# Substitutions in a minibinder against a DUF503 protein

The target was a DUF503 domain-containing protein from Actinomycetota.

Target sequence: MSTGFIGIISLEVRLPGSATLKDRRSALAKIRHGLQERYGAAVAEVGSLDTPSHAQLTAALVQQTAQACDQRVAELERWLEERDVDVTVTQIRTITPEDLA

Starting binder, 94 residues: SKAVLKNIDENIGALDALEAAEEDEEEKQLISEMKQALEELKKALKERAKAGGKGSEKIREEILEVLETLFELLAEIKNQDVVAAIVKVFIKML

Structure prediction before any mutation:
Amino acid sequence: MSTGFIGIISLEVRLPGSATLKDRRSALAKIRHGLQERYGAAVAEVGSLDTPSHAQLTAALVQQTAQACDQRVAELERWLEERDVDVTVTQIRTITPEDLA
Amino acid sequence: SKAVLKNIDENIGALDALEAAEEDEEEKQLISEMKQALEELKKALKERAKAGGKGSEKIREEILEVLETLFELLAEIKNQDVVAAIVKVFIKML
Repeated sequence: MSTGFIGIISLEVRLPGSATLKDRRSALAKIRHGLQERYGAAVAEVGSLDTPSHAQLTAALVQQTAQACDQRVAELERWLEERDVDVTVTQIRTITPEDLA
Repeated sequence: SKAVLKNIDENIGALDALEAAEEDEEEKQLISEMKQALEELKKALKERAKAGGKGSEKIREEILEVLETLFELLAEIKNQDVVAAIVKVFIKML
């Protein structure tokens, strides 16, 4: 019985057309929805919460092997590059319980 | 540290709301188990802080066991907002 792996993808999102927090929420919902539907990714907002034109997100993928994690992360990164959204991948990390202990 | 413990409390609160909104009893039970695991994690982290930061090997093993439980529950949970709440805790711990 293997312990699961979590692929962590840290994202910086620029939203130059977002003048309000409502615009920001709408734009981020589209990104979250796309990642969830296409890759089964959980998406957490982790920073820049009060800045309408910027967001720091983390996408997480729960997989049974490190290889599956790496593959899904690569697919997700590729999908993000194809979006008409200014998104920068700032970190990619695969974690286990031991990394957190 | 104090910031991690506060973050755990905030995400337990988020899980309370998600559990209350959940209609599937099996999923509700998984959320309840995640909340219990986060409480145990908080307790173990407080214990480690009292022991001078890193703590003993015994405290580390306690933290590891709780984290392993959380990873197992994450593999079963379907609600991705629940996963996001747990991930926010993990990010703060890193």

All structures and effects on binding were evaluated in silico, and none was measured.

## Asn7→Ser, Glu68→Ala and Gln80→Lys

In the starting binder, Asn7 had no stable target contact, Glu68 rested on the target's Pro97, and Gln80 grazed its Gln36 and Gly40 to Ala42. The triple mutant was predicted to form a tighter complex and became the template, the best design so far and the base for further substitutions.

Lys80 hydrogen-bonded to the target's Gly40 backbone and lay against Gly40 and Ala42, while Ala68 only brushed Pro97 and Ser7 stayed clear. The new bond may have helped, though no substitution was tested alone.

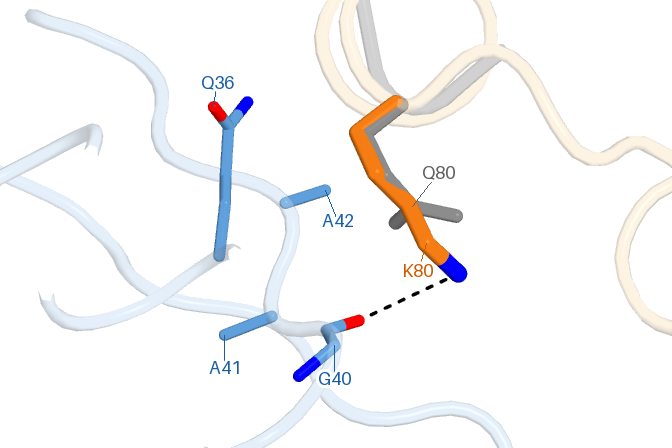
Gln80→Lys beside target Gln36 and Gly40 to Ala42, with the old side chain gray, the new one orange and target residues blue. Dashes in these pictures mark polar contacts in a single prediction; the text counts only contacts that most of the models share.

## Glu72→Ser

The binder's Glu72 skimmed the target's Met1. With serine in its place, predicted binding was maintained, and the template stayed. Ser72 was just as peripheral, grazing target Thr3, so the acid apparently contributed little.

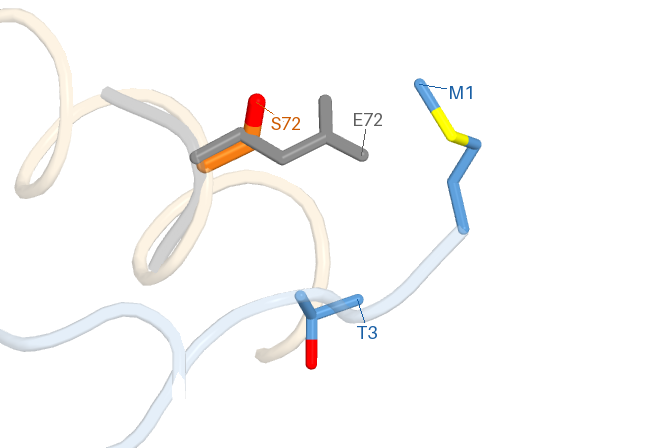
Glu72→Ser near target Met1 and Thr3.

## Leu67→Asp

Leu67, on binder helix 3, lay against the target's C-terminal Pro97, Leu100 and Ala101. When aspartate was introduced, predicted binding was left essentially unchanged, and the template was kept. Asp67 still met Pro97 and Leu100, suggesting that this position did not need a hydrophobic side chain.

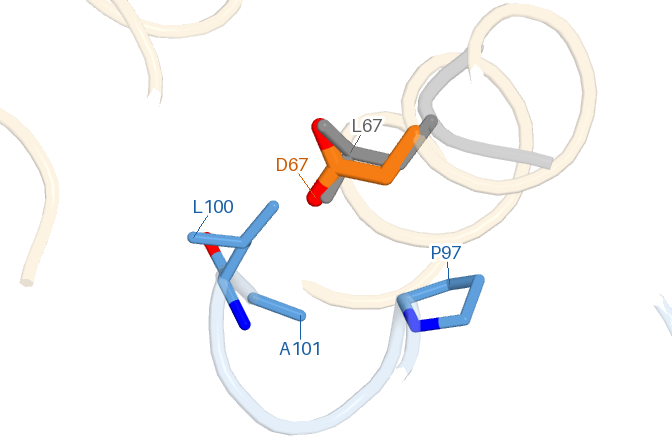
Leu67→Asp with target Pro97, Leu100 and Ala101.

## Phe71→Thr

The binder's Phe71 spanned the target's Gly4, Ile6, Ile95, Thr96, Pro97 and Leu100. When it became threonine, computed binding declined steeply. Thr71 retained only Gly4 and Ile6, probably because it was too short to bridge the target's N- and C-terminal segments.

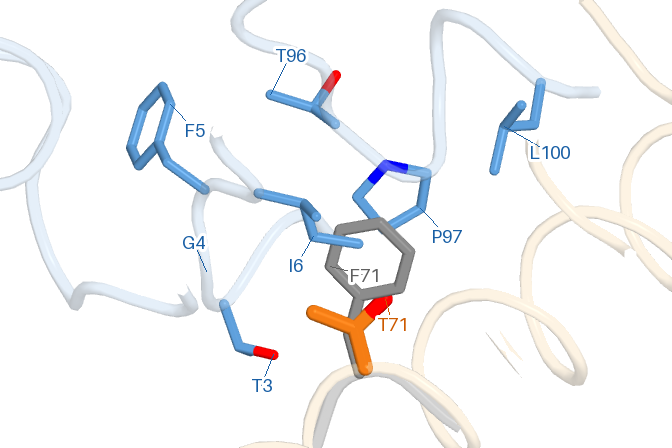
Phe71→Thr among target residues including Gly4, Ile6, Pro97 and Leu100.

## Leu64→Asn, Ala68→Val and Phe90→Trp

Binder Leu64 covered target Pro97, Glu98 and Ala101, Ala68 grazed Pro97, and Phe90 met Ile6 and Leu100. With all three replaced, binding was expected to be much poorer.

Val68 pressed on target Thr3 and Pro97, but Asn64 hardly reached its partners, Trp90 lost Ile6, and binder Phe71 left Gly4. Lost nonpolar contact may have been responsible, though the effects could not be separated.

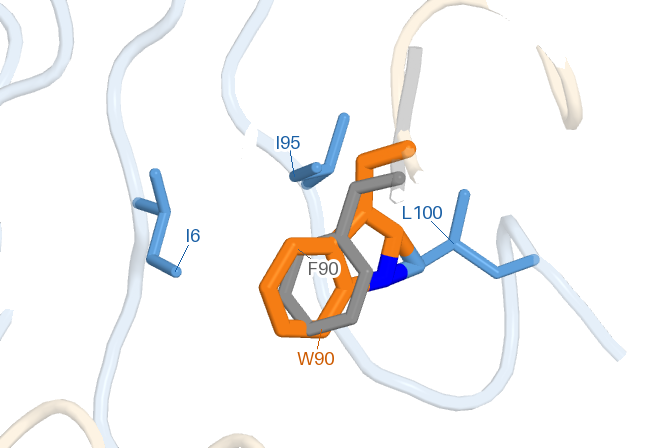
Phe90→Trp with target Ile6, Ile95 and Leu100.

## Ala75→Leu

The binder's Ala75 only just reached the target's Val62. With leucine here, the target was predicted to find the binder a tighter partner, and this mutant became the template. Leu75 settled against target Val62, Gln63 and Gln64, presumably burying surface that alanine had left open.

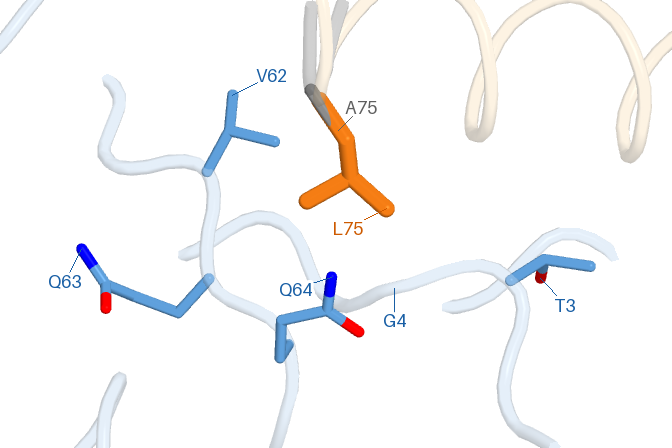
Ala75→Leu with target residues including Val62, Gln63 and Gln64.

## Lys54→Glu

Lys54, in a binder loop, had no lasting contact with the target. The mutant's modelled complex was about as tight as the template's, so the template remained. Glu54 also stayed off the interface, which probably explained why reversing the charge mattered so little.

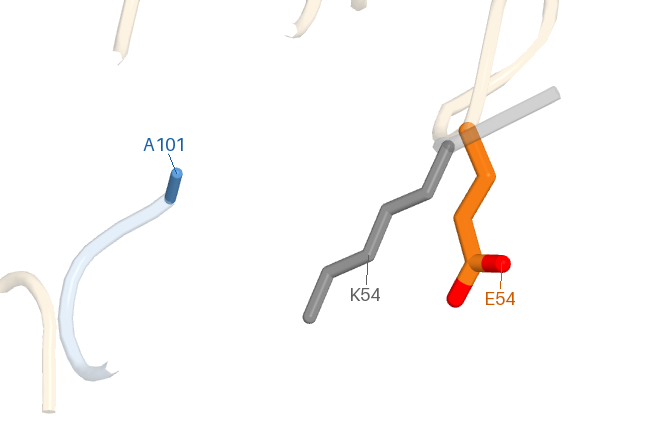
Lys54→Glu, shown with target Ala101.

## Val83→Asn

Val83, on binder helix 4, sat against the target's Ala42. With asparagine there, predicted binding was greatly reduced. Asn83 scarcely touched Ala42, and its polar amide was probably a poor match for a methyl group that offered no hydrogen bond.

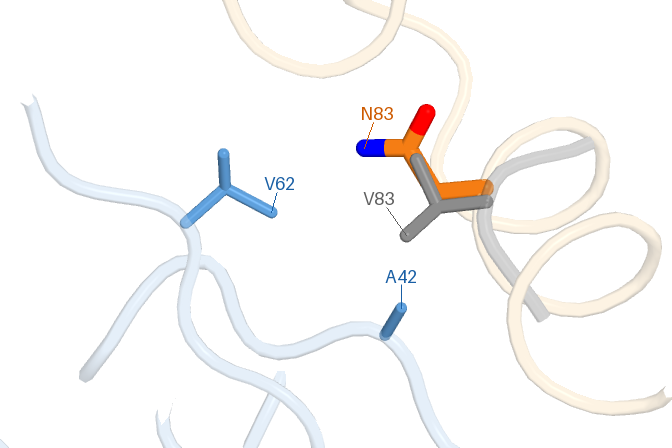
Val83→Asn with target Ala42 and Val62.

## Arg48→Met and Ala68→Val

Binder Arg48 brushed target Ala101, and Ala68 brushed Thr3 and Pro97. When both substitutions were introduced, computed binding was severely weakened.

Met48 made only glancing contact with target Pro97 and Ala101, and Val68 with Val62. Binder Phe71 lost Gly4, as in the earlier Val68 mutant. Valine may have shifted the helix, but an effect of Met48 could not be excluded.

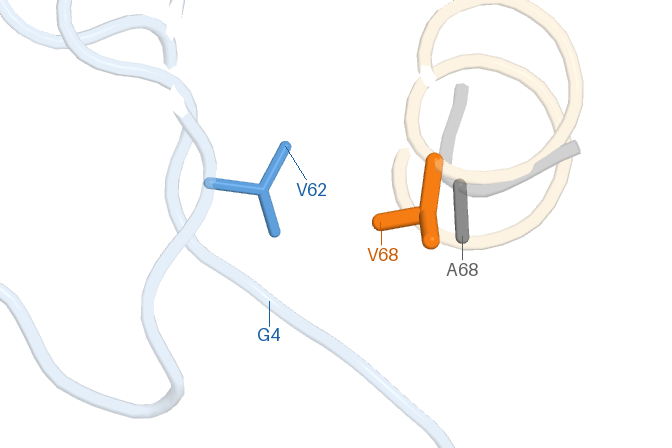
Ala68→Val near target Gly4 and Val62, with the old binder laid onto the new pose.

## Arg60→Asn, Ala68→Leu and Phe90→Tyr

Binder Arg60 formed a salt bridge with target Glu98 and touched Ala101. Ala68 lay lightly on Thr3 and Pro97, and Phe90 contacted Ile6, Ile95 and Leu100. In the triple mutant, predicted binding fell sharply.

Asn60 lost hold of the target, Leu68 leaned on Pro97, and Tyr90 kept the same partners, while binder Phe71 left Thr3. The missing salt bridge or the added bulk could each have contributed.

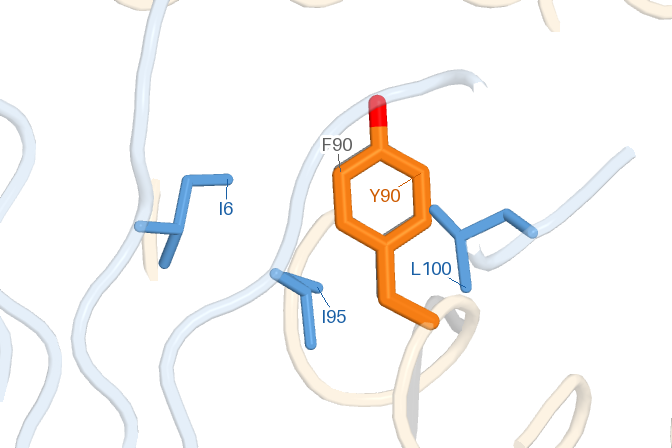
Phe90→Tyr with target Ile6, Ile95 and Leu100.

## Lys54→Gly, Leu67→Arg and Leu74→Met

Binder Lys54 was off the interface, Leu67 met target Pro97, Leu100 and Ala101, and Leu74 met Val62. With these substitutions, binding was expected to be far poorer.

Gly54 stayed clear, Arg67 hydrogen-bonded to the target backbone at Pro97 and Leu100, and Met74 extended to Ile6. However, binder Ile63 lost Ala101, and Leu64 lost Pro97 and Glu98. The new bonds apparently could not offset the disruption, whichever substitution caused it.

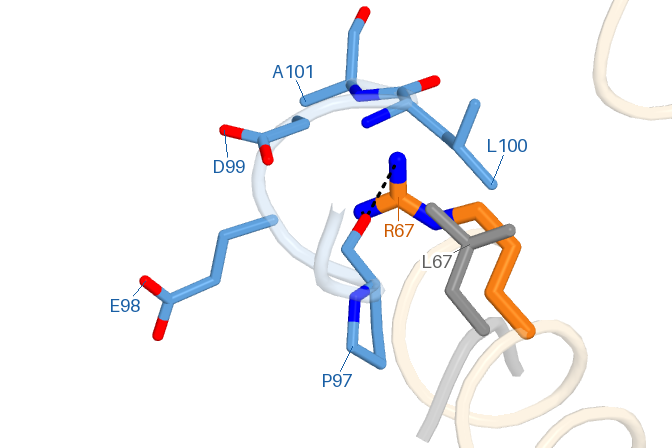
Leu67→Arg beside target Pro97 to Ala101.

## Leu74→Phe, Lys80→Ile and Phe90→Trp

Binder Leu74 touched target Val62, Lys80 bonded to the Gly40 backbone, and Phe90 lay on Ile6, Ile95 and Leu100. The target was predicted to find this mutant a much looser partner.

Phe74 added target Ile6, but Trp90 lost Ile95. Ile80 touched Gln36 and Ala42 without the hydrogen bond, and binder Leu75 left Gln63 and Gln64. Both the larger rings and the lost bond were plausible causes.

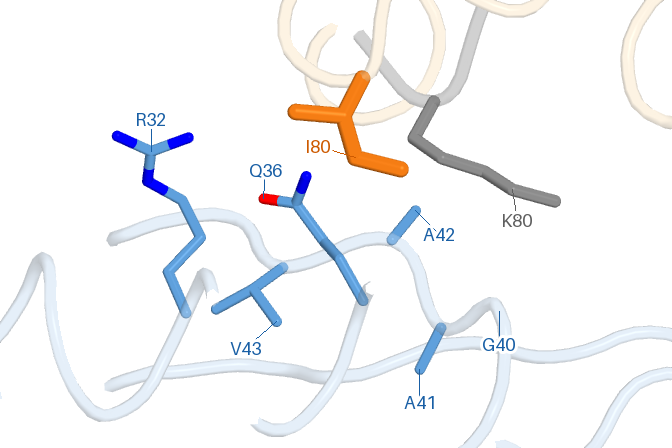
Lys80→Ile with target residues including Gln36, Gly40 and Ala42.

## Leu64→Ala, Leu67→Gln and Lys80→Met

The binder's Leu64 and Leu67 covered the target's C-terminal end, while Lys80 held the Gly40 backbone. The mutant's modelled complex was looser than the template's.

Ala64 had no stable contact, Gln67 kept only target Leu100, and Met80 lay along Gln36 and Gly40 to Ala42 with no hydrogen bond. Since position 67 had tolerated aspartate, the losses at 64 and 80 seemed likelier explanations.

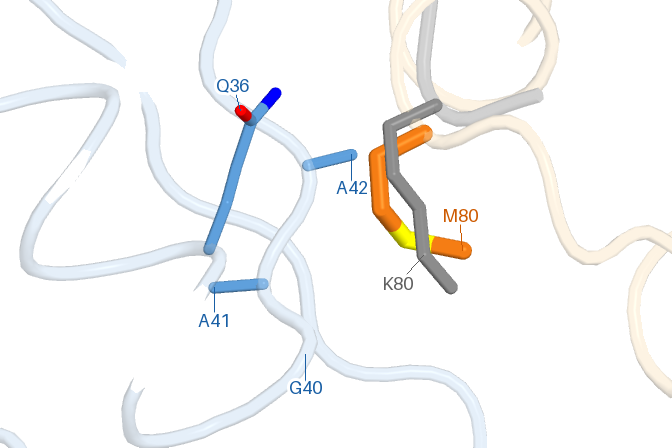
Lys80→Met with target Gln36 and Gly40 to Ala42.

## Leu74→Trp

The binder's Leu74 rested on the target's Val62. With tryptophan in its place, predicted binding was strongly reduced.

Trp74 reached target Ile6 and Ala60 to Val62, and binder Asp81 gained a salt bridge with Arg32 and a hydrogen bond with Gln36. Yet binder Phe71 lost Ile95, Thr96 and Leu100, suggesting that the bulky indole displaced a more valuable anchor.

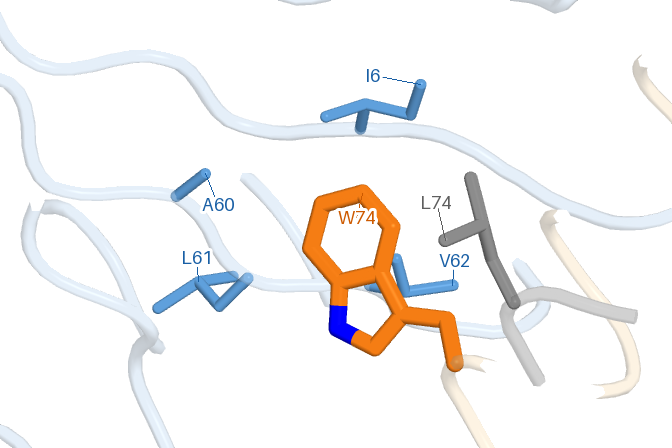
Leu74→Trp with target Ile6 and Ala60 to Val62.

## Leu67→Ser and Ile91→Glu

Binder Leu67 contacted target Pro97, Leu100 and Ala101, and Ile91 touched Thr58 on the target's sheet. When the pair was introduced, predicted binding was improved, and the mutant became the template.

Ser67 kept Pro97 and Leu100, while Glu91 hydrogen-bonded to Thr58 and lay against Ile8. Binder Ala68, Phe71 and Leu94 gained contact with target Pro97, Phe5 and Asp99, respectively. A carboxylate suits a threonine hydroxyl, and serine may have allowed closer seating, but neither was tested alone.

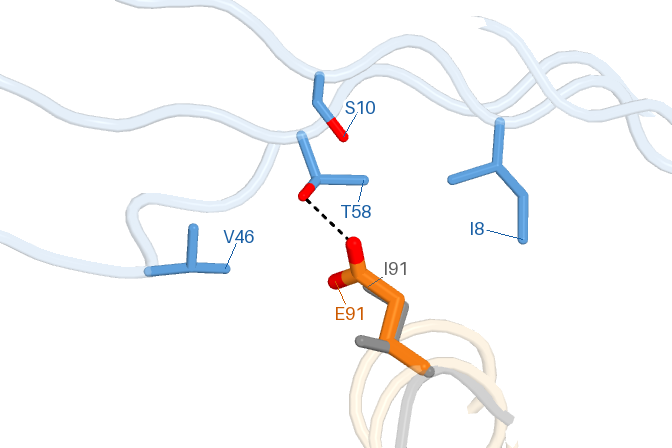
Ile91→Glu with target Ile8, Ser10, Val46 and Thr58.

## Phe71→Arg

Binder Phe71 now covered target Thr3 to Ile6, Ile95 to Pro97, and Leu100. When it became arginine, computed binding declined drastically. Arg71 hydrogen-bonded to the target backbone at Gly4 and Gln64 but otherwise kept only Phe5 and Pro97. As with threonine, a polar side chain seemed unable to replace the ring's broad nonpolar contact.

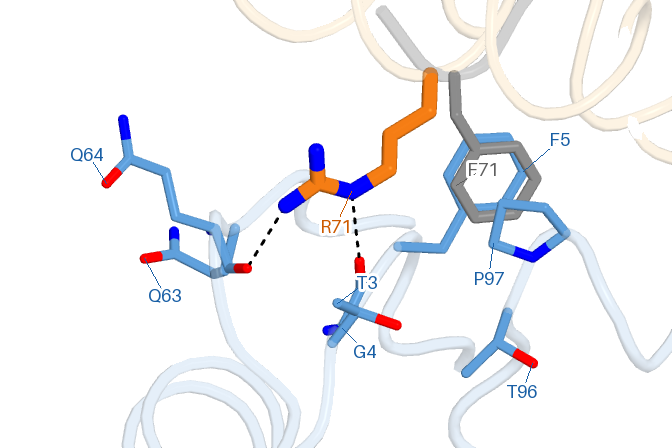
Phe71→Arg among target residues including Gly4, Phe5, Gln64 and Pro97.

## Leu64→Met and Leu74→Ile

Binder Leu64 lay on target Pro97, Glu98 and Ala101, and Leu74 on Val62. With these conservative substitutions, binding was expected to be poorer. Both new residues kept the same partners, so the contacts did not explain the decline.

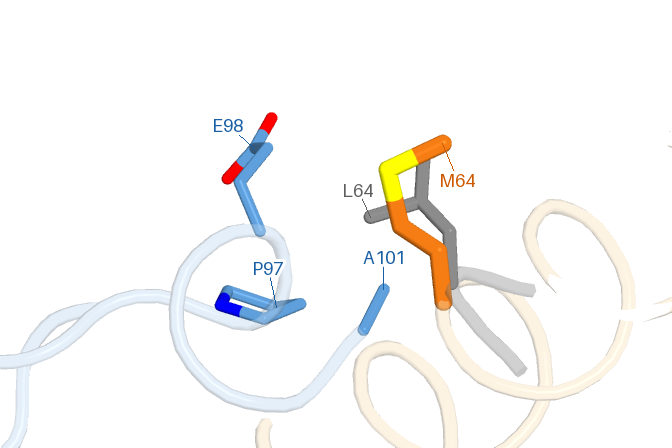
Leu64→Met with target Pro97, Glu98 and Ala101.

## Leu74→Trp with Ser67 and Glu91 present

In the current template, Leu74 still touched only the target's Val62. With tryptophan there, the target was predicted to find the binder a far looser partner. Trp74 added target Ile6 and Ala60, but binder Phe71 lost Gly4 and Phe5, and Leu75 lost Gln63. The large ring again appeared to unseat its neighbors.

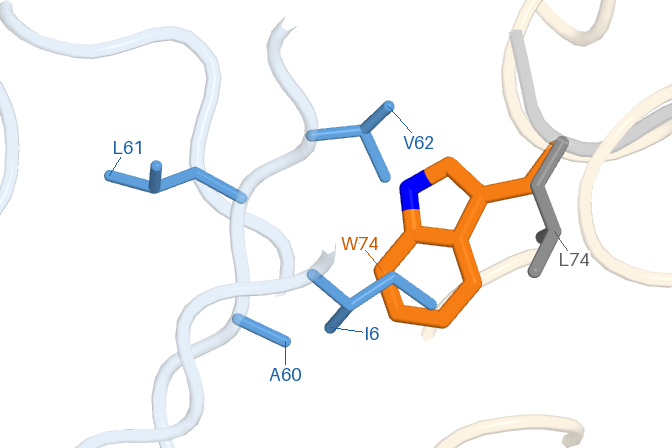
Leu74→Trp with target Ile6, Ala60, Leu61 and Val62.

## Phe90→Trp

The binder's Phe90 nestled against target Ile6, Ile95 and Leu100. The complex with tryptophan there was predicted to be much looser than the template's. Trp90 kept those partners, but binder Val87 and Glu91 lost Ile8, and Leu94 lost Asp99. The larger ring probably disturbed the seating of helix 4.

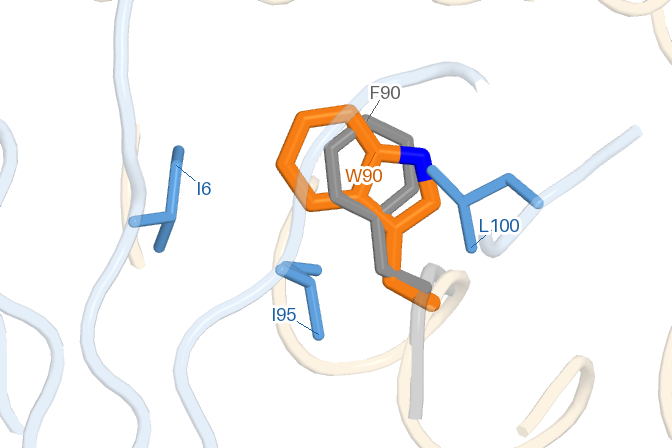
Phe90→Trp against target Ile6, Ile95 and Leu100.

## What the predictions favor

The best design carried Asn7→Ser, Leu67→Ser, Glu68→Ala, Ala75→Leu, Gln80→Lys and Ile91→Glu. It was predicted to bind far better than the starting binder, with a confidently modelled interface.

Final sequence: SKAVLKSIDENIGALDALEAAEEDEEEKQLISEMKQALEELKKALKERAKAGGKGSEKIREEILEVSATLFELLLEIKNKDVVAAIVKVFEKML

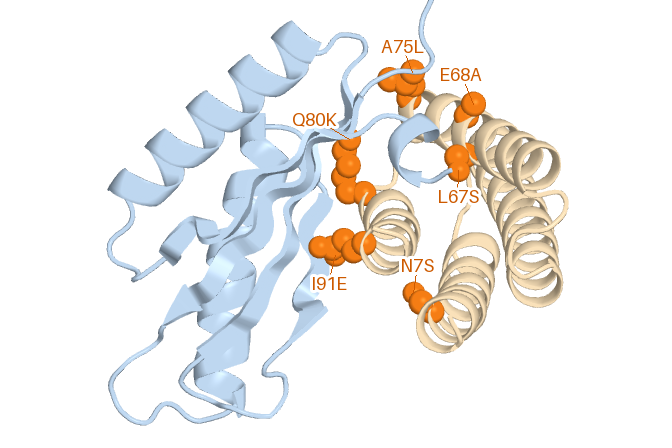
The final complex, with the target pale blue, the binder pale orange and side chains that differ from the start as orange spheres.

The predictions favored a closely fitted hydrophobic core on binder helices 3 and 4. Phe71 and Phe90 covered the target patch around Ile6, Ile95 and Leu100, Leu74 and Leu75 met Val62, and Val83 met Ala42. Leu64 lay on the target's C-terminal end and was retained in every improved design.

At the margins, they favored Lys80 toward the target's Gly40 backbone, Glu91 toward Thr58, a short polar residue at 67 and alanine at 68, although these entered the template only in combinations. Binder positions 54 and 72 tolerated the single substitutions tried.

The clearest changes to avoid were polar residues at binder positions 71 and 83 and tryptophan at 74 or 90, with valine or leucine at 68 also suspect. New contacts and hydrogen bonds did not improve predicted binding when they came at the expense of the existing core.